Student: What is the target, and where does the binder sit?

Tutor: It is the DNA repair protein RadC from Enterobacterales. A 71-residue minibinder lays its second and third helices across a largely helical site, a nonpolar patch bordered by polar and charged side chains. All structures and binding outcomes here are computational predictions, not measurements.

Student: The target sequence is: MTKNEKIIVNQALDILDSHLKERSITIDNPDTIKNYLRLHLELEEREIFGVLFLDTQHKLISLEKLFMGSISSVVVHPAVVARNALILNASAVIYFHNHPSGSPDPSHADRVITKRLVSALDIFEIRSLDHLIIAKGIVTSFAEQGLI

The starting binder is: MLSAIERARQIRKELEKKVEADPDAGSLRGDLKFMDTFLEKMVKIAEEAPGADAEKLEEIFLDFVEIVENR

Predicted structure:
Amino acid sequence: MTKNEKIIVNQALDILDSHLKERSITIDNPDTIKNYLRLHLELEEREIFGVLFLDTQHKLISLEKLFMGSISSVVVHPAVVARNALILNASAVIYFHNHPSGSPDPSHADRVITKRLVSALDIFEIRSLDHLIIAKGIVTSFAEQGLI
Amino acid sequence: MLSAIERARQIRKELEKKVEADPDAGSLRGDLKFMDTFLEKMVKIAEEAPGADAEKLEEIFLDFVEIVENR
Repeated sequence: MTKNEKIIVNQALDILDSHLKERSITIDNPDTIKNYLRLHLELEEREIFGVLFLDTQHKLISLEKLFMGSISSVVVHPAVVARNALILNASAVIYFHNHPSGSPDPSHADRVITKRLVSALDIFEIRSLDHLIIAKGIVTSFAEQGLI
Repeated sequence: MLSAIERARQIRKELEKKVEADPDAGSLRGDLKFMDTFLEKMVKIAEEAPGADAEKLEEIFLDFVEIVENR
């Protein structure tokens, strides 16, 4: 990616970041979140698992890329997610990860780790709102498929 | 659950000593904050009847210990 293209992408990210921090995510804003994640992950060659940490009004506190793996896998630790949520004073979370060379469909492993994450965050009274998969320019929602 | 709480308190003491020895270690301060919150939840669950939450809390605790001890 050229220097000028990076500048344009960063300007777009700044705009979307501001919208997500000032508006509740639960008010019809699926394209903003999806575009924000695509811009963050579009150029990543390895599997990244991360979390959008949200306040009590479901406004974005921060996006954190917490686990990075090889092209085909990443190991996710619920304790690390919970630790970050408590330090950031998050009230809710949205999980995300990319499939750089894979299907946009949730795998069995994705569903298993999502259940573990939901259970872990529930102990700390932190709501898990969704899990978003970014693959081939498509963003897939667990919530839309009834998987969360 | 009582033995997990005792182990958690011991690890918290070890983390506190590490933070005192290295005041610039922000990651260790984060670990200490997490452990304090975690102990509070463990004690509250121990005061209630044991259940699935207790098992999941122990699982999260052991996962955290492994990460901290391997830093």

What does G30E/I67V do to the binder?

Tutor: Predicted affinity holds about level, so the start remains the baseline. In helix 2, Gly30 only grazes RadC, whereas Glu30 forms a salt bridge with target Arg83 and meets Ile87. In helix 3, Val67 keeps isoleucine's contact with target His77 and adds Val80.

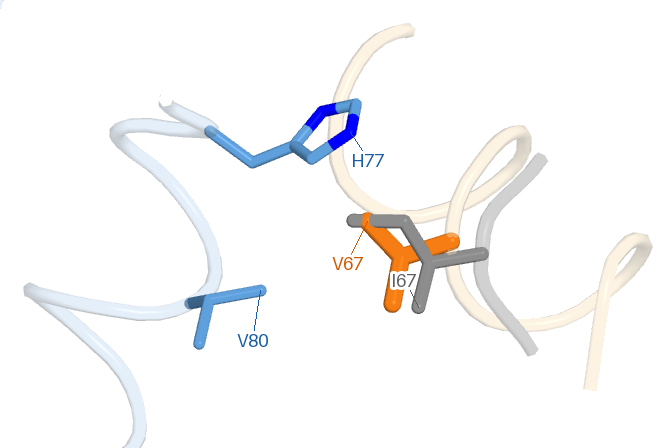
I67V is shown with the old side chain gray, the new one orange, and target His77 and Val80 blue. Only one of the repeated predictions is pictured each time, with dashes for its possible hydrogen bonds; the description keeps to bonds found in a majority of the models.

Student: And G30E alone?

Tutor: Predicted affinity falls. This mutant cannot be placed reliably, so the salt bridge is uncertain. The comparison suggests that I67V offsets a cost of Glu30.

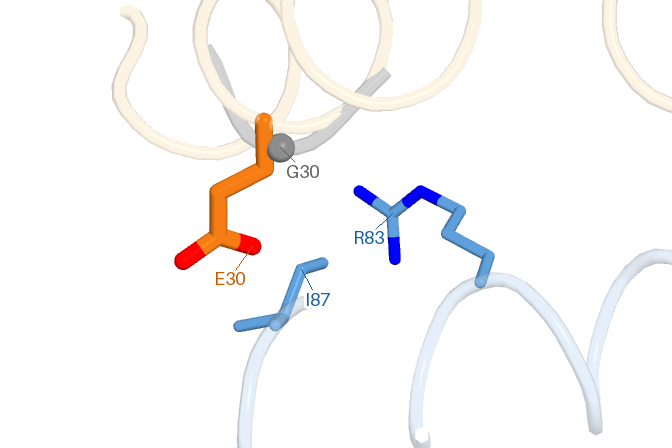
G30E appears beside target Arg83 and Ile87.

Student: What about F64M?

Tutor: It sends predicted affinity sharply down. Phe64, in helix 3, rests on target Ala79, while the mutant has no dependable pose. A broad ring may cover that small alanine better than flexible methionine.

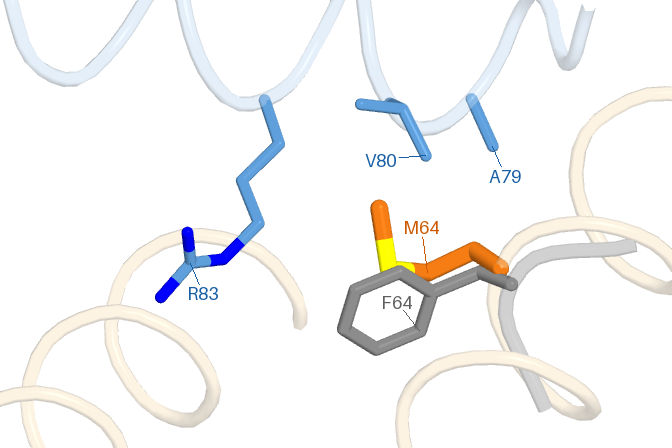
F64M is drawn with target Ala79, Val80 and Arg83.

Student: How does E59R fare?

Tutor: Predicted affinity falls. Glu59, in helix 3, pairs with target Arg116. Reversing its charge could cause repulsion, though the mutant's placement is unclear.

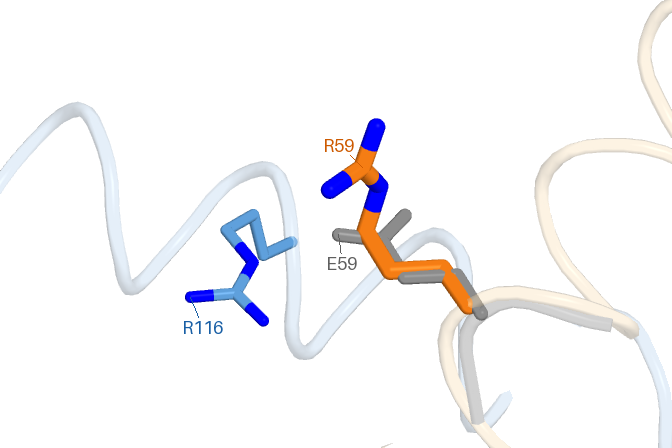
E59R is shown near target Arg116.

Student: And F64Q/I67F?

Tutor: There is a fall in predicted affinity, with no trustworthy pose. Polar glutamine replaces the ring on target Ala79, and a bulkier residue replaces the isoleucine on target His77. Either could be responsible.

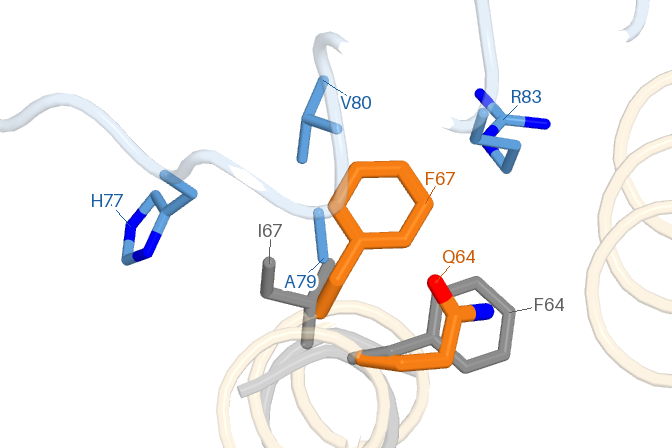
F64Q/I67F appears with target His77, Ala79, Val80 and Arg83.

Student: What comes of F38M/E59A?

Tutor: Predicted affinity rises, making this the baseline. Met38, in helix 2, touches target Phe124 as Phe38 does, while Ala59 gives up the salt bridge to target Arg116. Binder Phe34 gains target Ala79, and binder Asp53 and Ile60 reach target Ile123. Binder Lys56 and Leu57 leave target Ser119 and Ile123, respectively. The repacking may outweigh the lost bridge, but neither change can be credited alone.

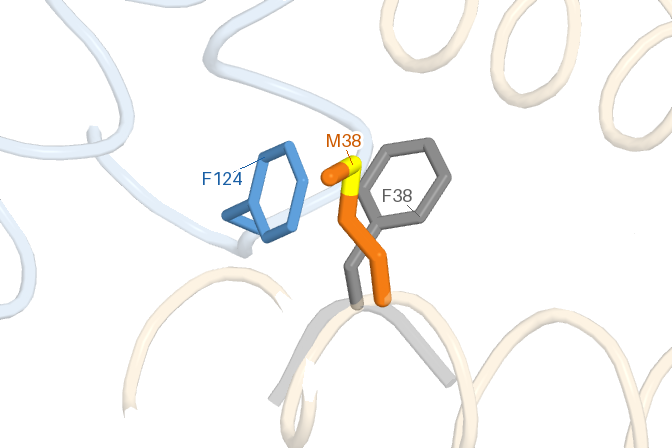
F38M is drawn beside target Phe124.

Student: What does F64L do on this baseline?

Tutor: Predicted affinity falls steeply, and the binding arrangement is uncertain. Leucine is nonpolar too, so covering target Ala79 seems to take more than hydrophobicity.

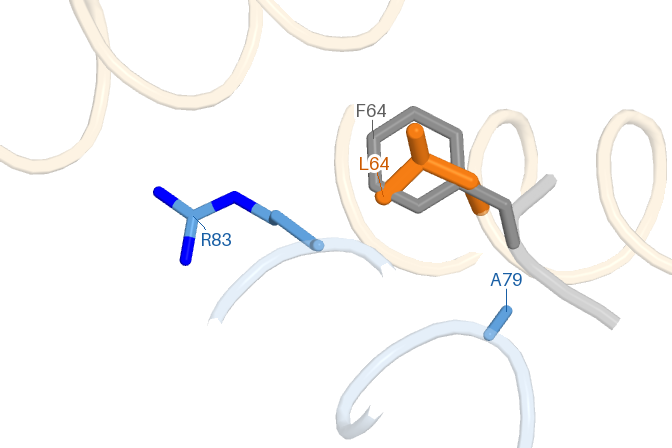
F64L is shown with target Ala79 and Arg83.

Student: And I67V by itself?

Tutor: Predicted affinity rises, and Val67 joins the baseline. By now Ile67 already touches target His77 and Val80, and valine does the same. The smaller side chain may fit more easily, but the contacts don't explain the gain.

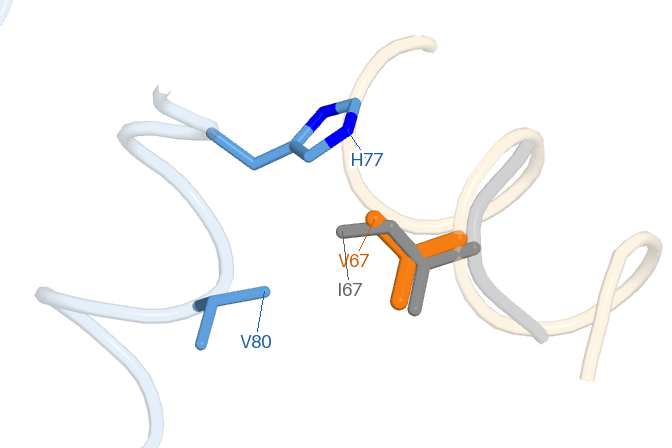
I67V appears next to target His77 and Val80.

Student: With Val67 in place, how does F64L fare?

Tutor: Again predicted affinity falls a long way, without a reliable pose. Shortening nearby residue 67 apparently does not help leucine replace the ring on target Ala79.

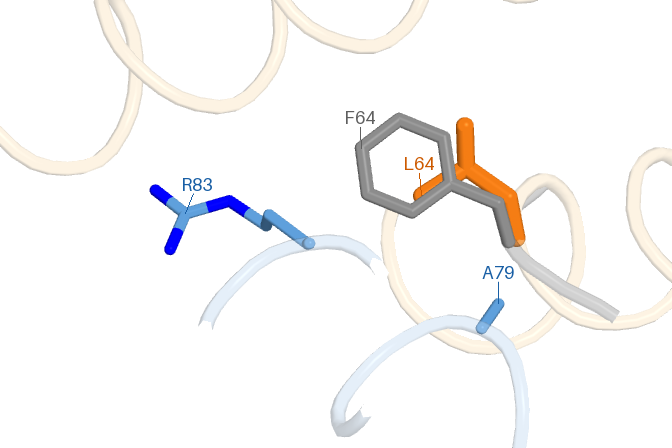
Target Ala79 and Arg83 accompany F64L.

Student: What about I60G/R71F?

Tutor: The fall in predicted affinity is large. Ile60, in helix 3, nestles among target Ala79, Ala120, Ile123 and Phe124; glycine removes that side chain and tends to loosen helices. Replacing the binder's loop residue Arg71 removes a positive charge near target Arg83. Losing Ile60 is the likelier cause, but the changes come together and the pose is unresolved.

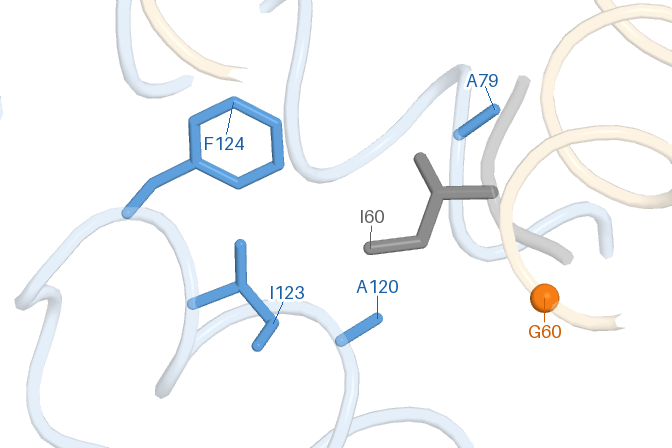
I60G is laid onto the earlier design's pose, with target Ala79, Ala120, Ile123 and Phe124.

Student: And F34L?

Tutor: Predicted affinity falls sharply. From helix 2, Phe34 spans target Ala79, Ala82, Arg83, Leu86 and Phe124, and leucine keeps all but Ala82. Binder Ser27 also loses its backbone hydrogen bond to target Arg83, and binder Ile60 parts from target Ile123, although binder Lys33 gains contact with target Leu86. The full ring may help seat both helices.

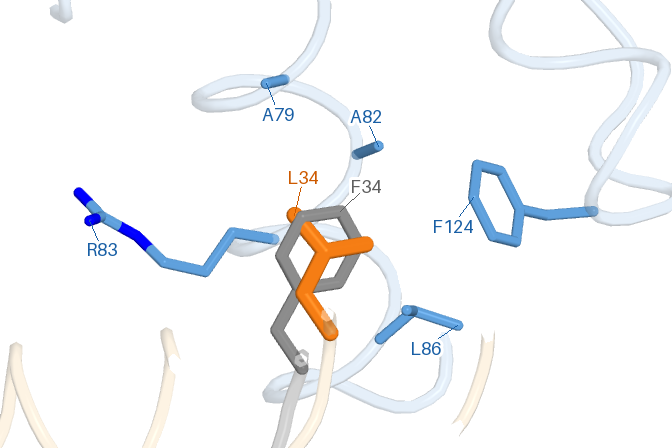
F34L is shown among target Ala79, Ala82, Arg83, Leu86 and Phe124.

Student: What happens with K41R?

Tutor: Predicted affinity falls. Lys41, in helix 2, lies against target Ile123 and Phe124. Arginine keeps Phe124 but trades packing on Ile123 for a hydrogen bond to its backbone, and binder Met38 loses Phe124. The bond probably does not repay the lost packing.

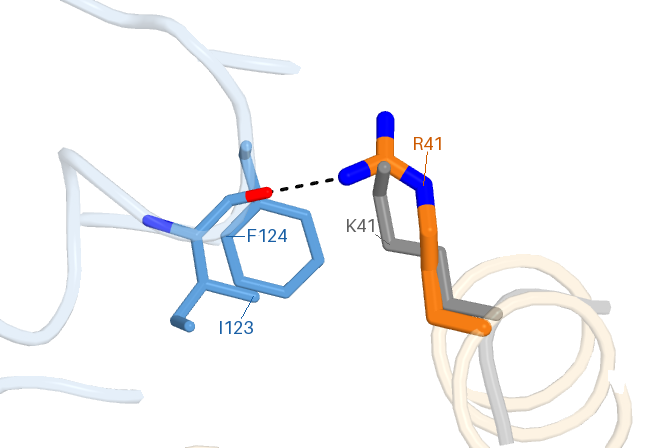
K41R appears with target Ile123 and Phe124.

Student: And F64M on the current baseline?

Tutor: Predicted affinity falls heavily. Methionine touches target Ala79 just as phenylalanine does, so the contacts alone don't account for it.

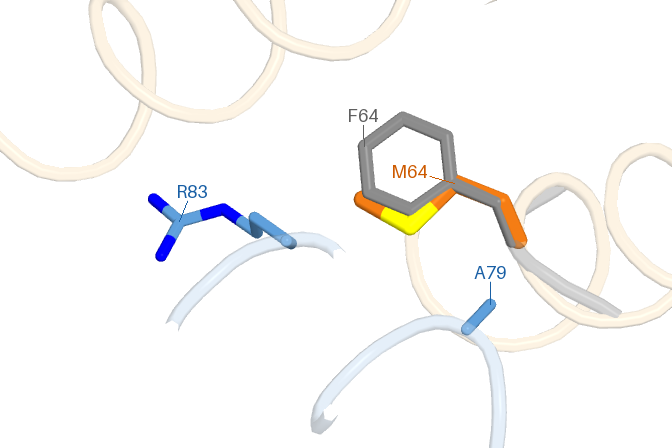
F64M is drawn near target Ala79 and Arg83.

Student: How about L57R/D63E?

Tutor: These helix 3 changes bring a steep fall in predicted affinity. Leu57 only brushes target Ile123 and Phe124, and Arg57 finds no lasting partner. Asp63 sits against target His77 and Ala79, hydrogen bonding to the histidine and the alanine's backbone; the longer Glu63 pairs with target Arg116 instead. Among other shifts, binder Ile60 loses Ala79. Losing aspartate's short-reach bonds is a plausible cause, though Arg57 may contribute.

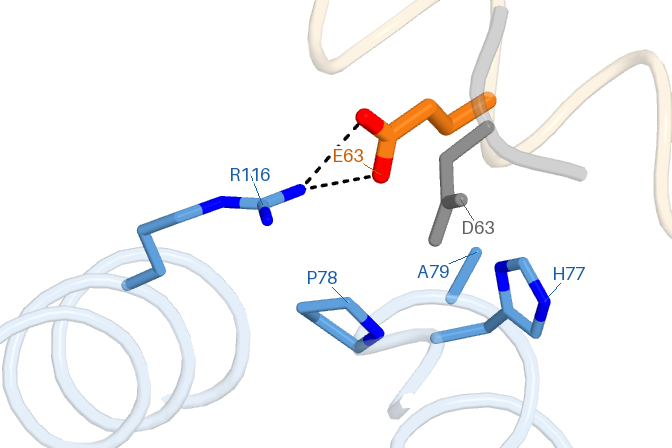
D63E is shown with target His77, Pro78, Ala79 and Arg116.

Student: What does I60R do?

Tutor: Predicted affinity falls far below the baseline. No clear pose emerges, but a long, charged side chain probably suits the nonpolar surface around target Ala120 and Ile123 much less than isoleucine does.

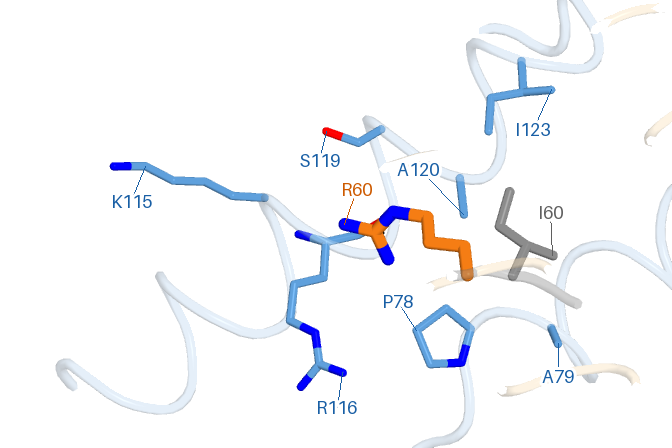
I60R appears with target residues including Ala79, Arg116, Ala120 and Ile123.

Student: And L57N/F64Y?

Tutor: Predicted affinity falls sharply, and the placement is uncertain. Asparagine makes a marginal contact position polar, while tyrosine adds a hydroxyl to the ring on target Ala79. Burying that hydroxyl could be costly, but the effects cannot be separated.

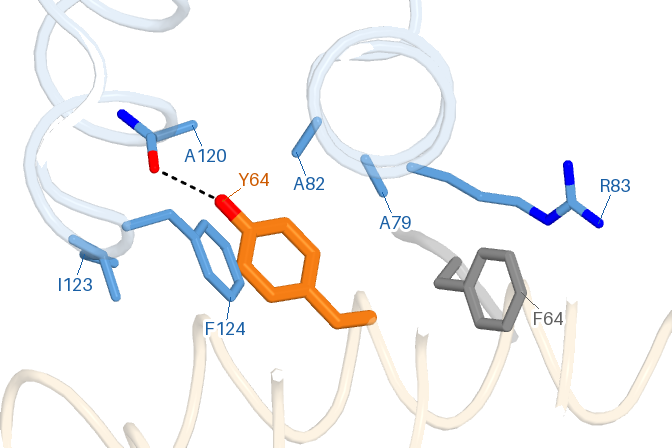
F64Y is drawn with target residues including Ala79, Ala82, Ala120 and Phe124.

Student: What about T37I?

Tutor: Predicted affinity rises, and this mutant becomes the baseline. In helix 2, both Thr37 and Ile37 meet target Leu86 and Phe124. Shedding the hydroxyl and adding hydrocarbon probably suits those nonpolar partners better.

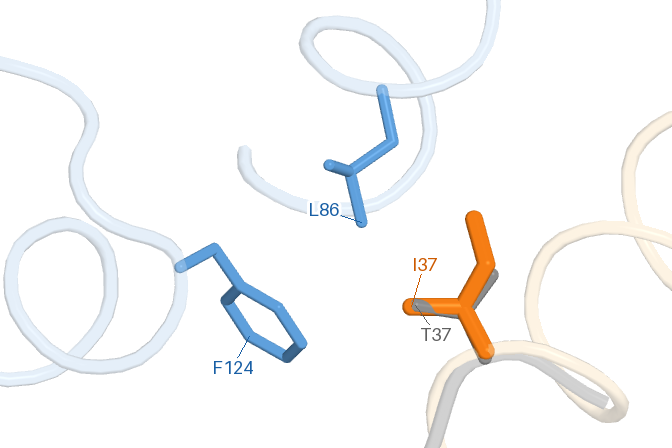
T37I is shown beside target Leu86 and Phe124.

Student: With Ile37 present, what does F64M do?

Tutor: Once more the fall in predicted affinity is large. Contact with target Ala79 persists, so the explanation may lie in the ring's shape or rigidity.

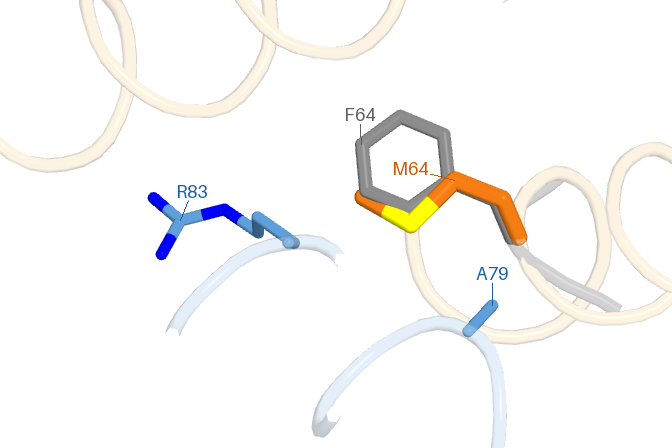
Target Ala79 and Arg83 are drawn around F64M.

Student: And S27E?

Tutor: Predicted affinity is essentially unchanged, so the baseline keeps Ser27. Glu27, in helix 2, retains the backbone hydrogen bond to target Arg83 and adds a salt bridge. That may add little because binder Asp31 already pairs with this arginine.

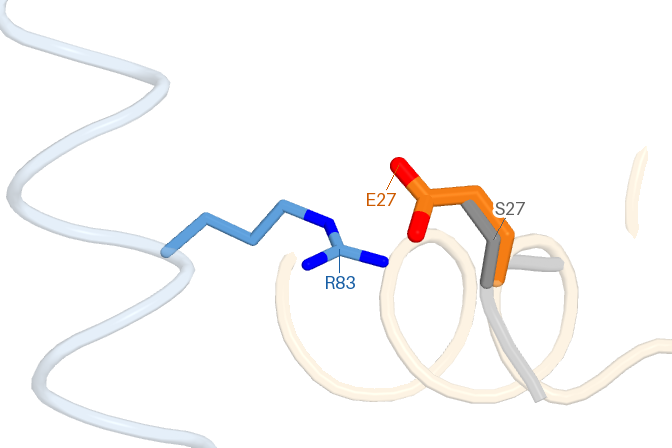
S27E appears near target Arg83.

Student: Which design is best overall?

Tutor: The one carrying T37I/F38M/E59A/I67V, with predicted affinity far above the start and a confidently modelled interface. Its sequence is: MLSAIERARQIRKELEKKVEADPDAGSLRGDLKFMDIMLEKMVKIAEEAPGADAEKLEAIFLDFVEVVENR

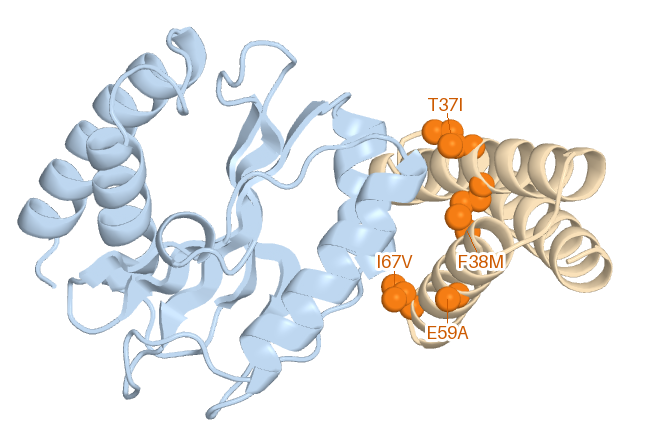
The whole complex shows the target pale blue, the binder pale orange, and side chains that differ from the start as orange spheres.

Student: So what does this target want from a binder?

Tutor: The predictions favor a nonpolar core with particular shapes. On binder helix 2, that means aromatic Phe34 across target Ala82, Arg83, Leu86 and Phe124, hydrophobic Ile37 on Leu86 and Phe124, and Met38 and Lys41 against Phe124. On helix 3, it means branched Ile60 among target Ala79, Ala120, Ile123 and Phe124, the Phe64 ring on Ala79, and compact Val67 on His77 and Val80.

Around that core, the favored design keeps short, acidic Asp63 for target His77 and the Ala79 backbone, and Asp31 and the Ser27 backbone for target Arg83. Extra salt bridges to Arg83 bring no clear predicted gain, and the one to Arg116 is dispensable, at least alongside Met38. The predictions argue against replacing the binder's rings at 34 and 64, putting arginine at 41, 59 or 60, or introducing Glu30 alone, and less certainly against glycine at 60 or glutamate at 63.